# Substitutions in a nanobody against a Rhizobiaceae DUF86 protein

The starting design was a 124-residue nanobody that sat with all three CDRs against a mostly helical face of its target, a DUF86 domain-containing protein from Rhizobiaceae. All structures and binding outcomes here were predicted computationally, not measured.

Target sequence: MTADRLAGYIAQMNEAALKASDFLSGMGYDAFAADERTQMAVGMTLVLIGDAAARIMQHYPDFPVEHPEIPWNKIKGMRNVVVHDYYELDLPVVFETVQKALPDLVIQLDALRHWRPQGE

Starting design: AVQLQASGGGFVQPGGSLRLSCAASGFTFSSYIMGWFRQAPGKEREFVSYITGVFGITYYADSVKGRFTISRDNSKNTVYLQMNSLRAEDTATYYCAKAAQFPGGFKAENIDYWGQGTQVTVSS

A model of the two together, with the target as the first chain:
Amino acid sequence: MTADRLAGYIAQMNEAALKASDFLSGMGYDAFAADERTQMAVGMTLVLIGDAAARIMQHYPDFPVEHPEIPWNKIKGMRNVVVHDYYELDLPVVFETVQKALPDLVIQLDALRHWRPQGE
Amino acid sequence: AVQLQASGGGFVQPGGSLRLSCAASGFTFSSYIMGWFRQAPGKEREFVSYITGVFGITYYADSVKGRFTISRDNSKNTVYLQMNSLRAEDTATYYCAKAAQFPGGFKAENIDYWGQGTQVTVSS
């Protein structure tokens, strides 16, 4: 796996986190709970974030060691929002995660977008 | 180190009430979703209730809705479970749970840390 592939996973995480925040911008919980389209869109962003973290951990195992400020294992777990045969969201958990947890992650991922592999 | 100390269990007759407490330390309590699971002998650990950190949004398993109330006091780093109208099927070990920083849902696989549990026994 090349450094371009790694940068792609980081960009996927960053872009998905920004989209999730944008989708909920100015929205209270009651509005979110009534908006199935937004719920599904946000749910997909969480899956994308967790999947990218899982692939980084699998294919670039030294990178999480070099960047311990990002809780890679915990982020990988974010994708567990979607059940196998149909889509069920834990709406209060999803709302809390996007509104309170993702802003710090966006800052950390933005710092990584200028990353260069050592020894190139 | 993260510690979750559950207390308040005991013996109670059907229809009675108990209040469980879970004192937390070792993390920024107000930032995490907290909740309760329970496990009866020979059964899988099952979800009971959770409460979100900052927004205080609550959710309950269908089997306890209307009978149990979860709350939190962020100034005391403590989550509570008020259990009313207790039934024999509520008999279990009750575990306080701290969700991971980025949970996809309040499920066992997304729990960062489990308390040691407190026993609730409902019998005549």
């Amino acid at each position: 796996m090349t450094a371009d592939r790694l940068a792609g996973y980081i960009a996927q995480m960053n872009e998905a986190a920004l989209k999730a925040s944008d989708f909920l911008s100015g929205m209270g919980y009651d509005a979110f709970a009534a908006d199935e389209r937004t719920q599904m869109a946000v749910g997909m962003t969480l899956v994308l974030i967790g999947d990218a973290a899982a692939r980084i951990m699998q294919h670039y195992p030294d990178f999480p060691v070099e960047h311990p400020e990002i809780p890679w294992n915990k982020i990988k777990g974010m994708r567990n929002v979607v059940v196998h045969d149909y889509y069920e969201l834990d709406l209060p958990v999803v709302f809390e995660t996007v509104q309170k947890a993702l802003p710090d992650l966006v800052i950390q991922l933005d710092a990584l977008r200028h990353w260069r592999p050592q020894g190139e | 180190a993260v510690q979750l100390q559950a207390s308040g269990g005991g013996f109670v007759q059907p229809g009675g009430s108990l209040r469980l407490s879970c004192a937390a330390s070792g993390f920024t309590f107000s930032s995490y979703i907290m909740g309760w699971f329970r496990q009866a002998p020979g059964k899988e650990r099952e979800f009971v209730s959770y409460i979100t950190g900052v927004f205080g949004i609550t959710y309950y398993a269908d089997s306890v809705k209307g009978r149990f109330t979860i709350s939190r006091d962020n100034s005391k780093n403590t989550v509570y479970l008020q259990m009313n109208s207790l039934r024999a099927e509520d008999t279990a070990t009750y575990y306080c749970a701290k969700a991971a920083q980025f949970p996809g849902g309040f499920k066992a696989e997304n729990i960062d840390y489990w308390g040691q549990g407190t026993q609730v026994t409902v019998s005549s």

Numbering runs sequentially along each chain, without an antibody scheme.

In CDR1, Ile33 rested on target Val93 and Glu96. CDR2 gathered around that glutamate, hydrogen-bonding to it through the backbone of Gly53, Val54 and Phe55, while binder Tyr50 lay across target Asp90, Pro92 and Val93. In CDR3, Phe102 sat among target Pro71, Lys74, Ile75, Met78, Ala101 and Leu105. The backbones of binder Pro103 and Phe106 hydrogen-bonded to target Thr97 and Asp90, respectively, and binder Asp112 formed a salt bridge with target Lys74.

Each candidate was built from, and compared with, the best design so far, called the template.

## S31D and G104L

With S31D in CDR1 and G104L in CDR3, predicted affinity was higher. Ser31 had made no lasting contact, whereas Asp31 formed a salt bridge with target Lys100, despite the like charge of target Asp104 nearby. Gly104 had only skimmed the surface, but leucine settled against target Leu46, Met78, Val81, Leu89, Val94 and Thr97.

Pairing a charge and filling a hydrophobic patch were both plausible gains, though this candidate could not separate them. Both substitutions entered the template.

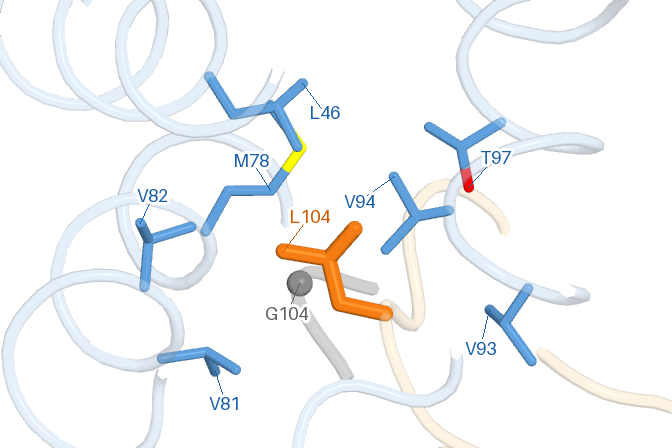
G104L, with the old side chain in gray, the new one in orange and target residues, including Leu46, Met78, Val81 and Val94, in blue. Only one of the repeated predictions is pictured each time, with dashes for its possible hydrogen bonds; the text counts only contacts that most of the models share.

## Y50V

The Y50V candidate, altered in CDR2, was predicted to bind far more weakly. Tyrosine had covered target Asp90, Pro92 and Val93, where a loop meets a helix. The valine variant could not be placed reliably, so its contacts were unknown, but a short, branched side chain probably could not span that surface. Tyr50 stayed.

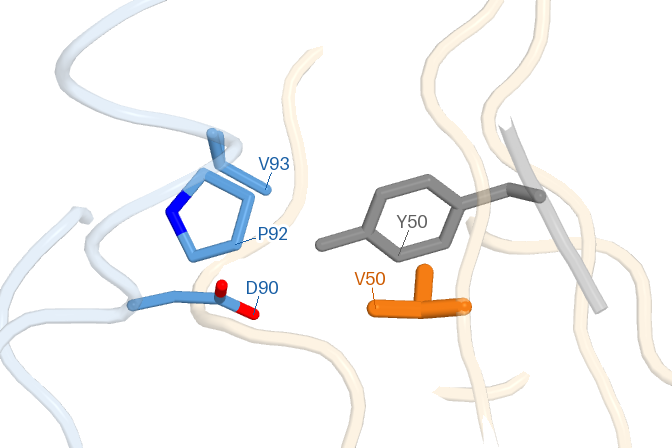
Y50V beside target Asp90, Pro92 and Val93.

## V54K

The modelled interaction got stronger with V54K in CDR2. Valine had leaned on target Lys100. Lysine gave up that contact in this model, kept the backbone hydrogen bond to target Glu96 and added a hydrogen bond to the backbone of target Gln99. A long side chain ending in a donor can reach a carbonyl as valine cannot, which may explain the gain. Lys54 was carried forward.

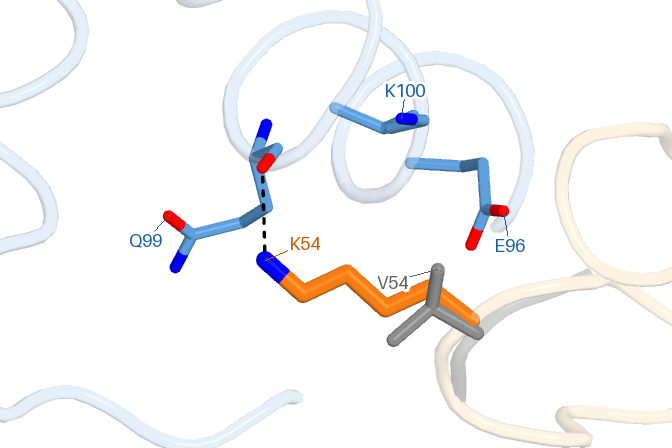
V54K with target Glu96, Gln99 and Lys100.

## I33G and L104W

Combining I33G in CDR1 with L104W in CDR3 made predicted affinity much lower. Ile33 had contacted target Val93 and Glu96, and Leu104 had filled the patch around target Met78 and Val81. No dependable binding arrangement emerged for the pair. Glycine may have left a gap, and tryptophan may have crowded its site, but neither could be blamed alone. The template was unchanged.

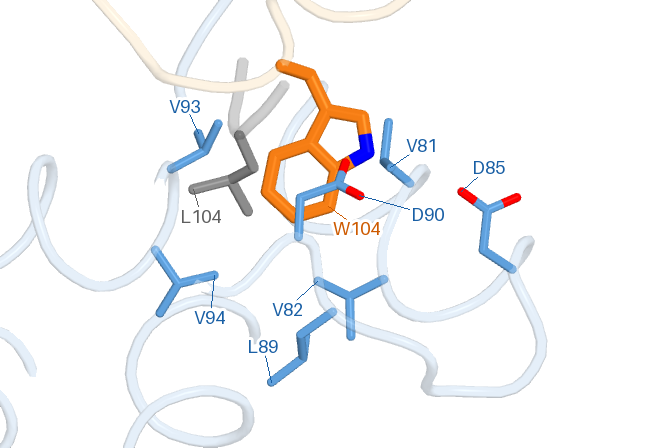
L104W among target residues including Val81, Leu89, Asp90 and Val94.

## D31W

D31W weakened the modelled interaction greatly and was set aside. It removed the carboxylate that had paired with target Lys100 and put a bulky, neutral ring in its place. The resulting complex was too uncertain to read, so the lost charge pair was only a likely cause.

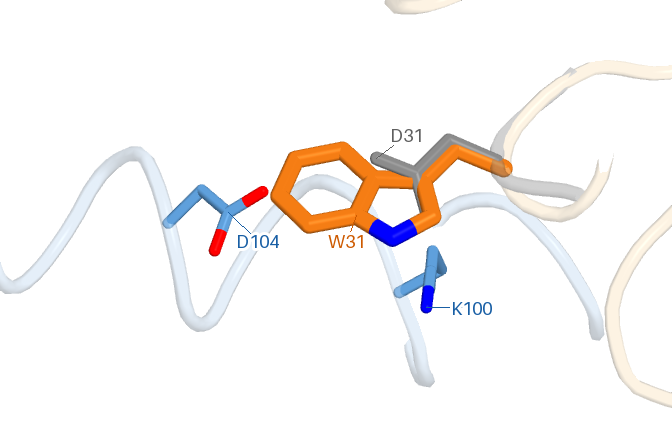
D31W near target Lys100 and Asp104.

## D31Q

Predicted affinity was also far lower for D31Q. Glutamine still lay against target Lys100 but could not form the salt bridge. Elsewhere, binder Ile33 lost its contact with target Glu96, and binder Leu104 its contact with target Leu89. Together with the tryptophan result, this suggested that the negative charge mattered more than simply touching the lysine. Asp31 was retained.

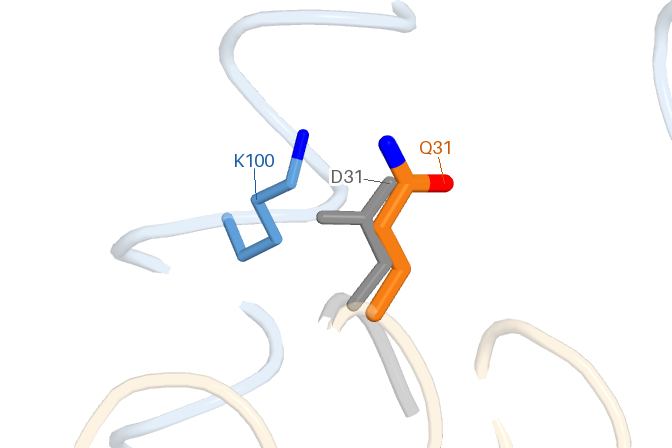
D31Q next to target Lys100.

## L104Y

With L104Y, the nanobody was predicted to bind more weakly. Tyrosine kept leucine's contacts with target Met78 and Val81, but traded Leu46, Leu89 and Thr97 for Lys74 and Gly77. The longer, hydroxyl-tipped ring apparently fitted the hydrophobic patch poorly and lay along the neighbouring helix instead. Leucine remained in the template.

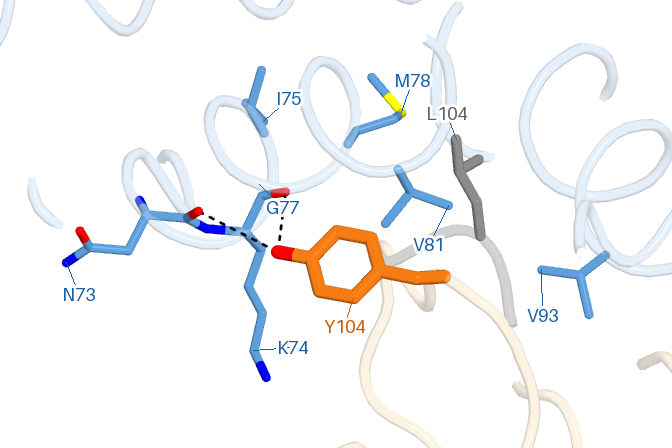
L104Y with target residues including Lys74, Gly77, Met78 and Val81.

## D112L

The modelled interaction became much weaker with D112L in CDR3. Asp112 only grazed target Lys74 in the template, although the two had formed a salt bridge in the starting design. Leucine made no persistent target contact, while binder Phe102 gained one with target Thr97.

These small shifts did not explain so large a loss. Attraction to the lysine, or support for the shape of CDR3, may have been involved. Aspartate was kept.

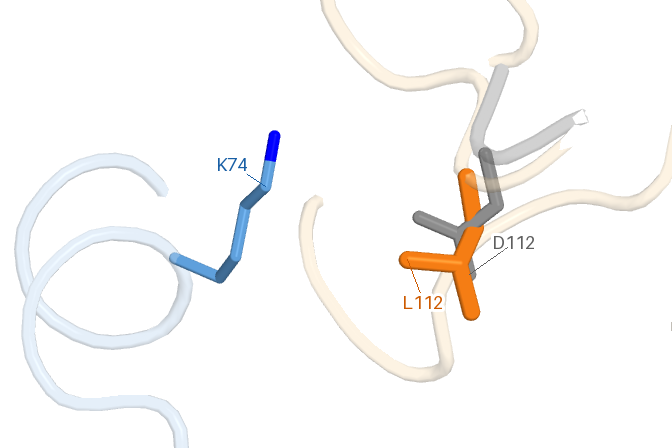
D112L alongside target Lys74.

## I33E

I33E gave a far lower predicted affinity and was dropped. Isoleucine had offered a nonpolar surface to target Val93 and the side chain of Glu96. The variant had no trustworthy placement, but glutamate would presumably have suited the valine poorly and brought a like charge close to target Glu96.

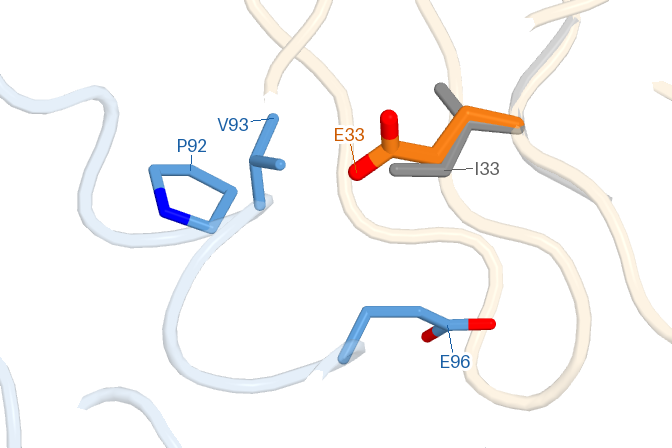
I33E, overlaid on the template's pose, with target Pro92, Val93 and Glu96.

## Y50K and F55K

The candidate carrying both Y50K and F55K in CDR2 was predicted to bind much more weakly. In the template, Tyr50 covered target Asp90, Pro92 and Val93, and Phe55 met target Phe95 and Gln99. With two lysines, the nanobody's position became uncertain. Flexible, charged chains were probably poor replacements for flat rings, although the cost of F55K alone was unknown. Both aromatics stayed.

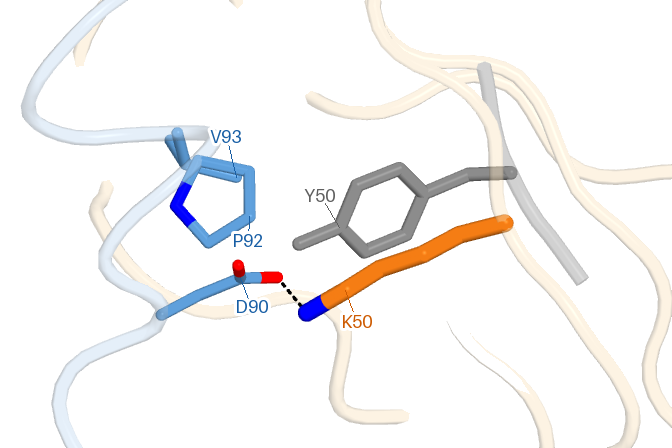
Y50K with target Asp90, Pro92 and Val93.

## D112P

Predicted affinity fell steeply with D112P. The aspartate had made only glancing contact with target Lys74, and the proline variant gave no reliable complex to compare. Proline may have distorted the base of CDR3, but leucine had been costly too, so loss of the aspartate itself was the simpler inference. The template stood.

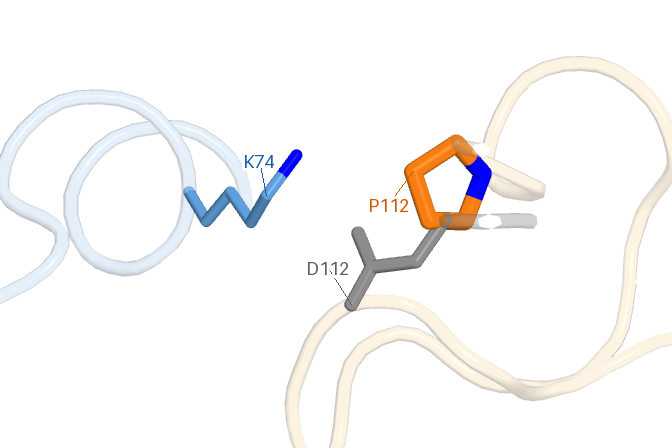
D112P, superimposed on the template's pose, near target Lys74.

## I33R

I33R left the modelled interaction far weaker. Arginine still touched target Val93, but lost the contact with target Glu96 and formed no salt bridge to it. A new contact between binder Pro103 and target Lys74 did not compensate. Since both charges had fared badly here, the position seemed to need a compact hydrophobic side chain, and Ile33 was kept.

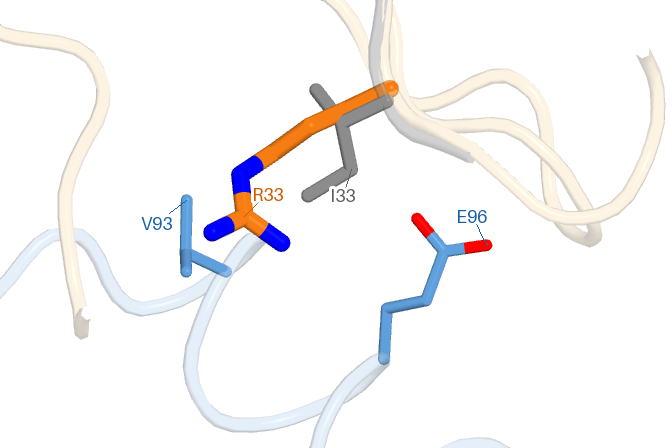
I33R beside target Val93 and Glu96.

## F102W

For F102W in CDR3, predicted affinity was lower. Tryptophan retained all of phenylalanine's partners and added target Thr97 and Leu102, while binder Ile33 lost its contact with target Glu96. The larger ring may have nudged the rest of the nanobody out of its preferred position, offsetting the extra local contact. It was not carried forward.

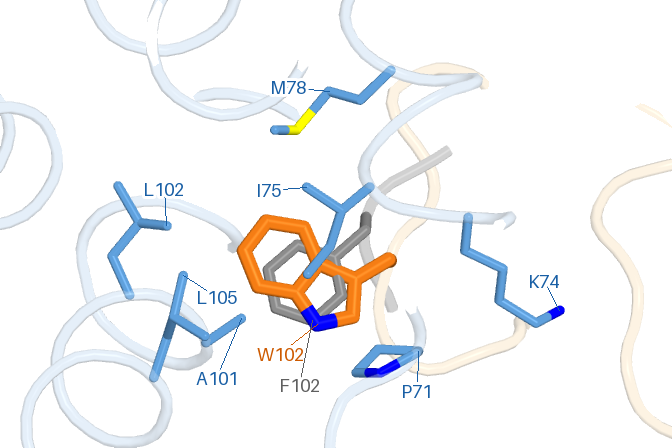
F102W among target Pro71, Lys74, Ile75, Met78, Ala101, Leu102 and Leu105.

## F106N

The CDR3 substitution F106N was predicted to weaken binding. The backbone hydrogen bond to target Asp90 disappeared, and asparagine found no stable partner. Binder Leu104 exchanged target Leu46 for Val93 and Val94, binder Ala100 left target Lys74, and binder Lys107 gained a salt bridge to target Asp90. Such scattered changes suggested that the phenyl ring helped shape the loop. Phe106 remained.

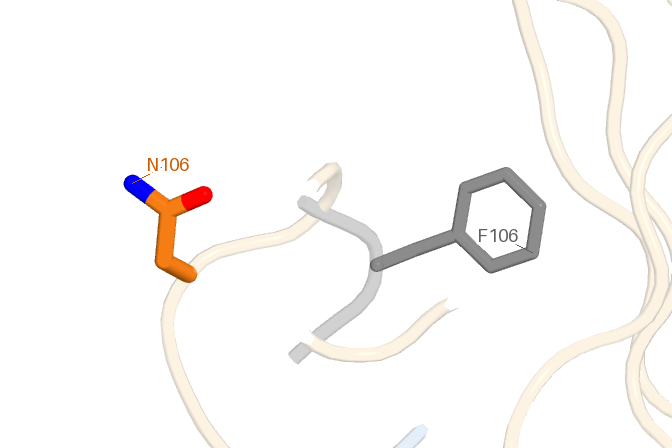
F106N, with the template nanobody overlaid on the candidate's pose.

## G105T

With G105T in CDR3, the nanobody was predicted to bind much more tightly. Glycine had brushed target Asp90 and Val93, and threonine extended that light contact to target Val81, Glu88 and Leu89. Binder Leu104 picked up target Val94, while binder Ile57 lost a contact with target Phe95.

The contacts alone did not account for the size of the gain. A β-branched residue restricts the backbone far more than glycine and may have steadied the loop. Thr105 joined the template.

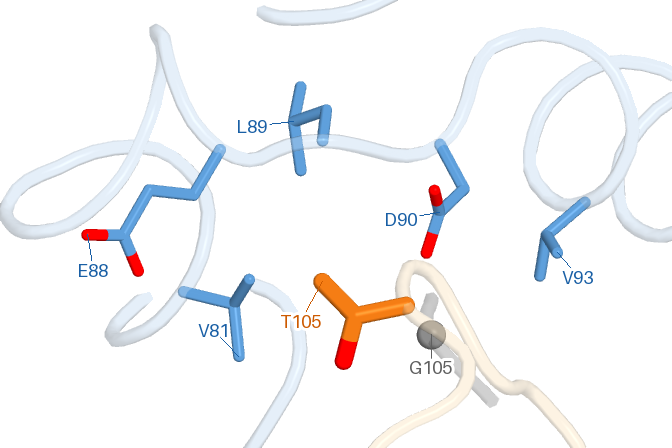
G105T with target Val81, Glu88, Leu89, Asp90 and Val93.

## F102T

The modelled interaction got much weaker with F102T. Phenylalanine had filled a pocket lined by target Pro71, Ile75, Met78, Ala101, Leu102 and Leu105, whereas threonine reached only target Thr97. Further away, binder Asp31 swapped its salt bridge with target Lys100 for a backbone hydrogen bond, and binder Lys54 lost its bond to target Gln99. Emptying the pocket probably cost hydrophobic burial and unsettled the other loops. Phe102 was kept.

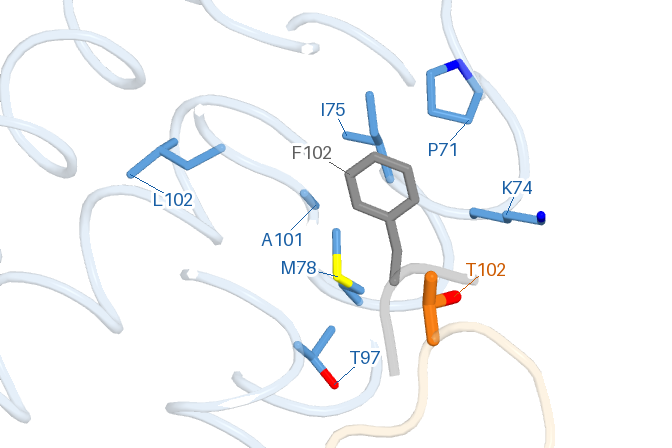
F102T with target residues including Ile75, Met78, Thr97 and Ala101.

## The design with S31D, V54K, G104L and G105T

The best design of the series carried these four substitutions. Its predicted affinity was much higher than that of the starting design, and its interface was modelled with confidence.

Final design: AVQLQASGGGFVQPGGSLRLSCAASGFTFSDYIMGWFRQAPGKEREFVSYITGKFGITYYADSVKGRFTISRDNSKNTVYLQMNSLRAEDTATYYCAKAAQFPLTFKAENIDYWGQGTQVTVSS

In this model, binder Asp31 and Asp112 formed salt bridges with target Lys100 and Lys74, respectively, and binder Lys107 formed another with target Glu88. Binder Leu104 occupied its hydrophobic patch and also made a main-chain hydrogen bond to the backbone of target Asp90.

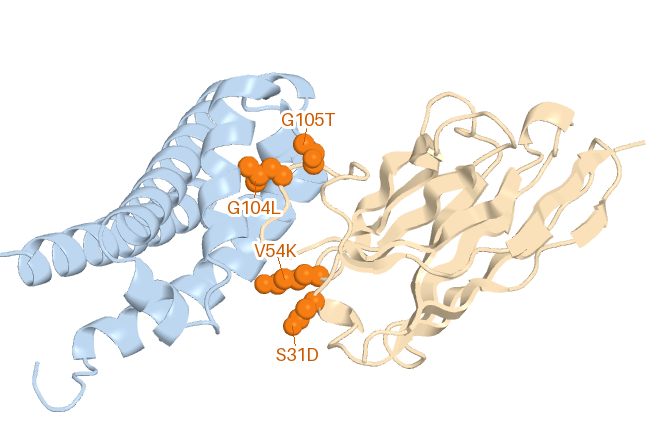
The whole final complex, with the target in pale blue, the binder in pale orange and the side chains that differ from the start as orange spheres.

## What this target wants from a binder

The predictions favored a closely fitted hydrophobic core from CDR3, with Phe102 in the pocket by target Ile75 and Leu105, and Leu104 against target Leu46, Met78 and Val81. Beside them, the binder did better with threonine than glycine at 105, and with phenylalanine than asparagine at 106, perhaps through loop shape. Around target Val93, the preference was for a compact aliphatic residue at binder position 33 and a broad ring at 50.

The favored polar contacts were binder aspartates at 31 and 112 facing target Lys100 and Lys74, and a long donor at binder position 54 reaching the backbone of target Gln99. The CDR2 backbone held target Glu96 in both the starting and final designs.

The predictions argued against removing either aspartate, placing a charge at binder position 33, shrinking the rings at 50 or 102, or introducing larger aromatics at 102 or 104.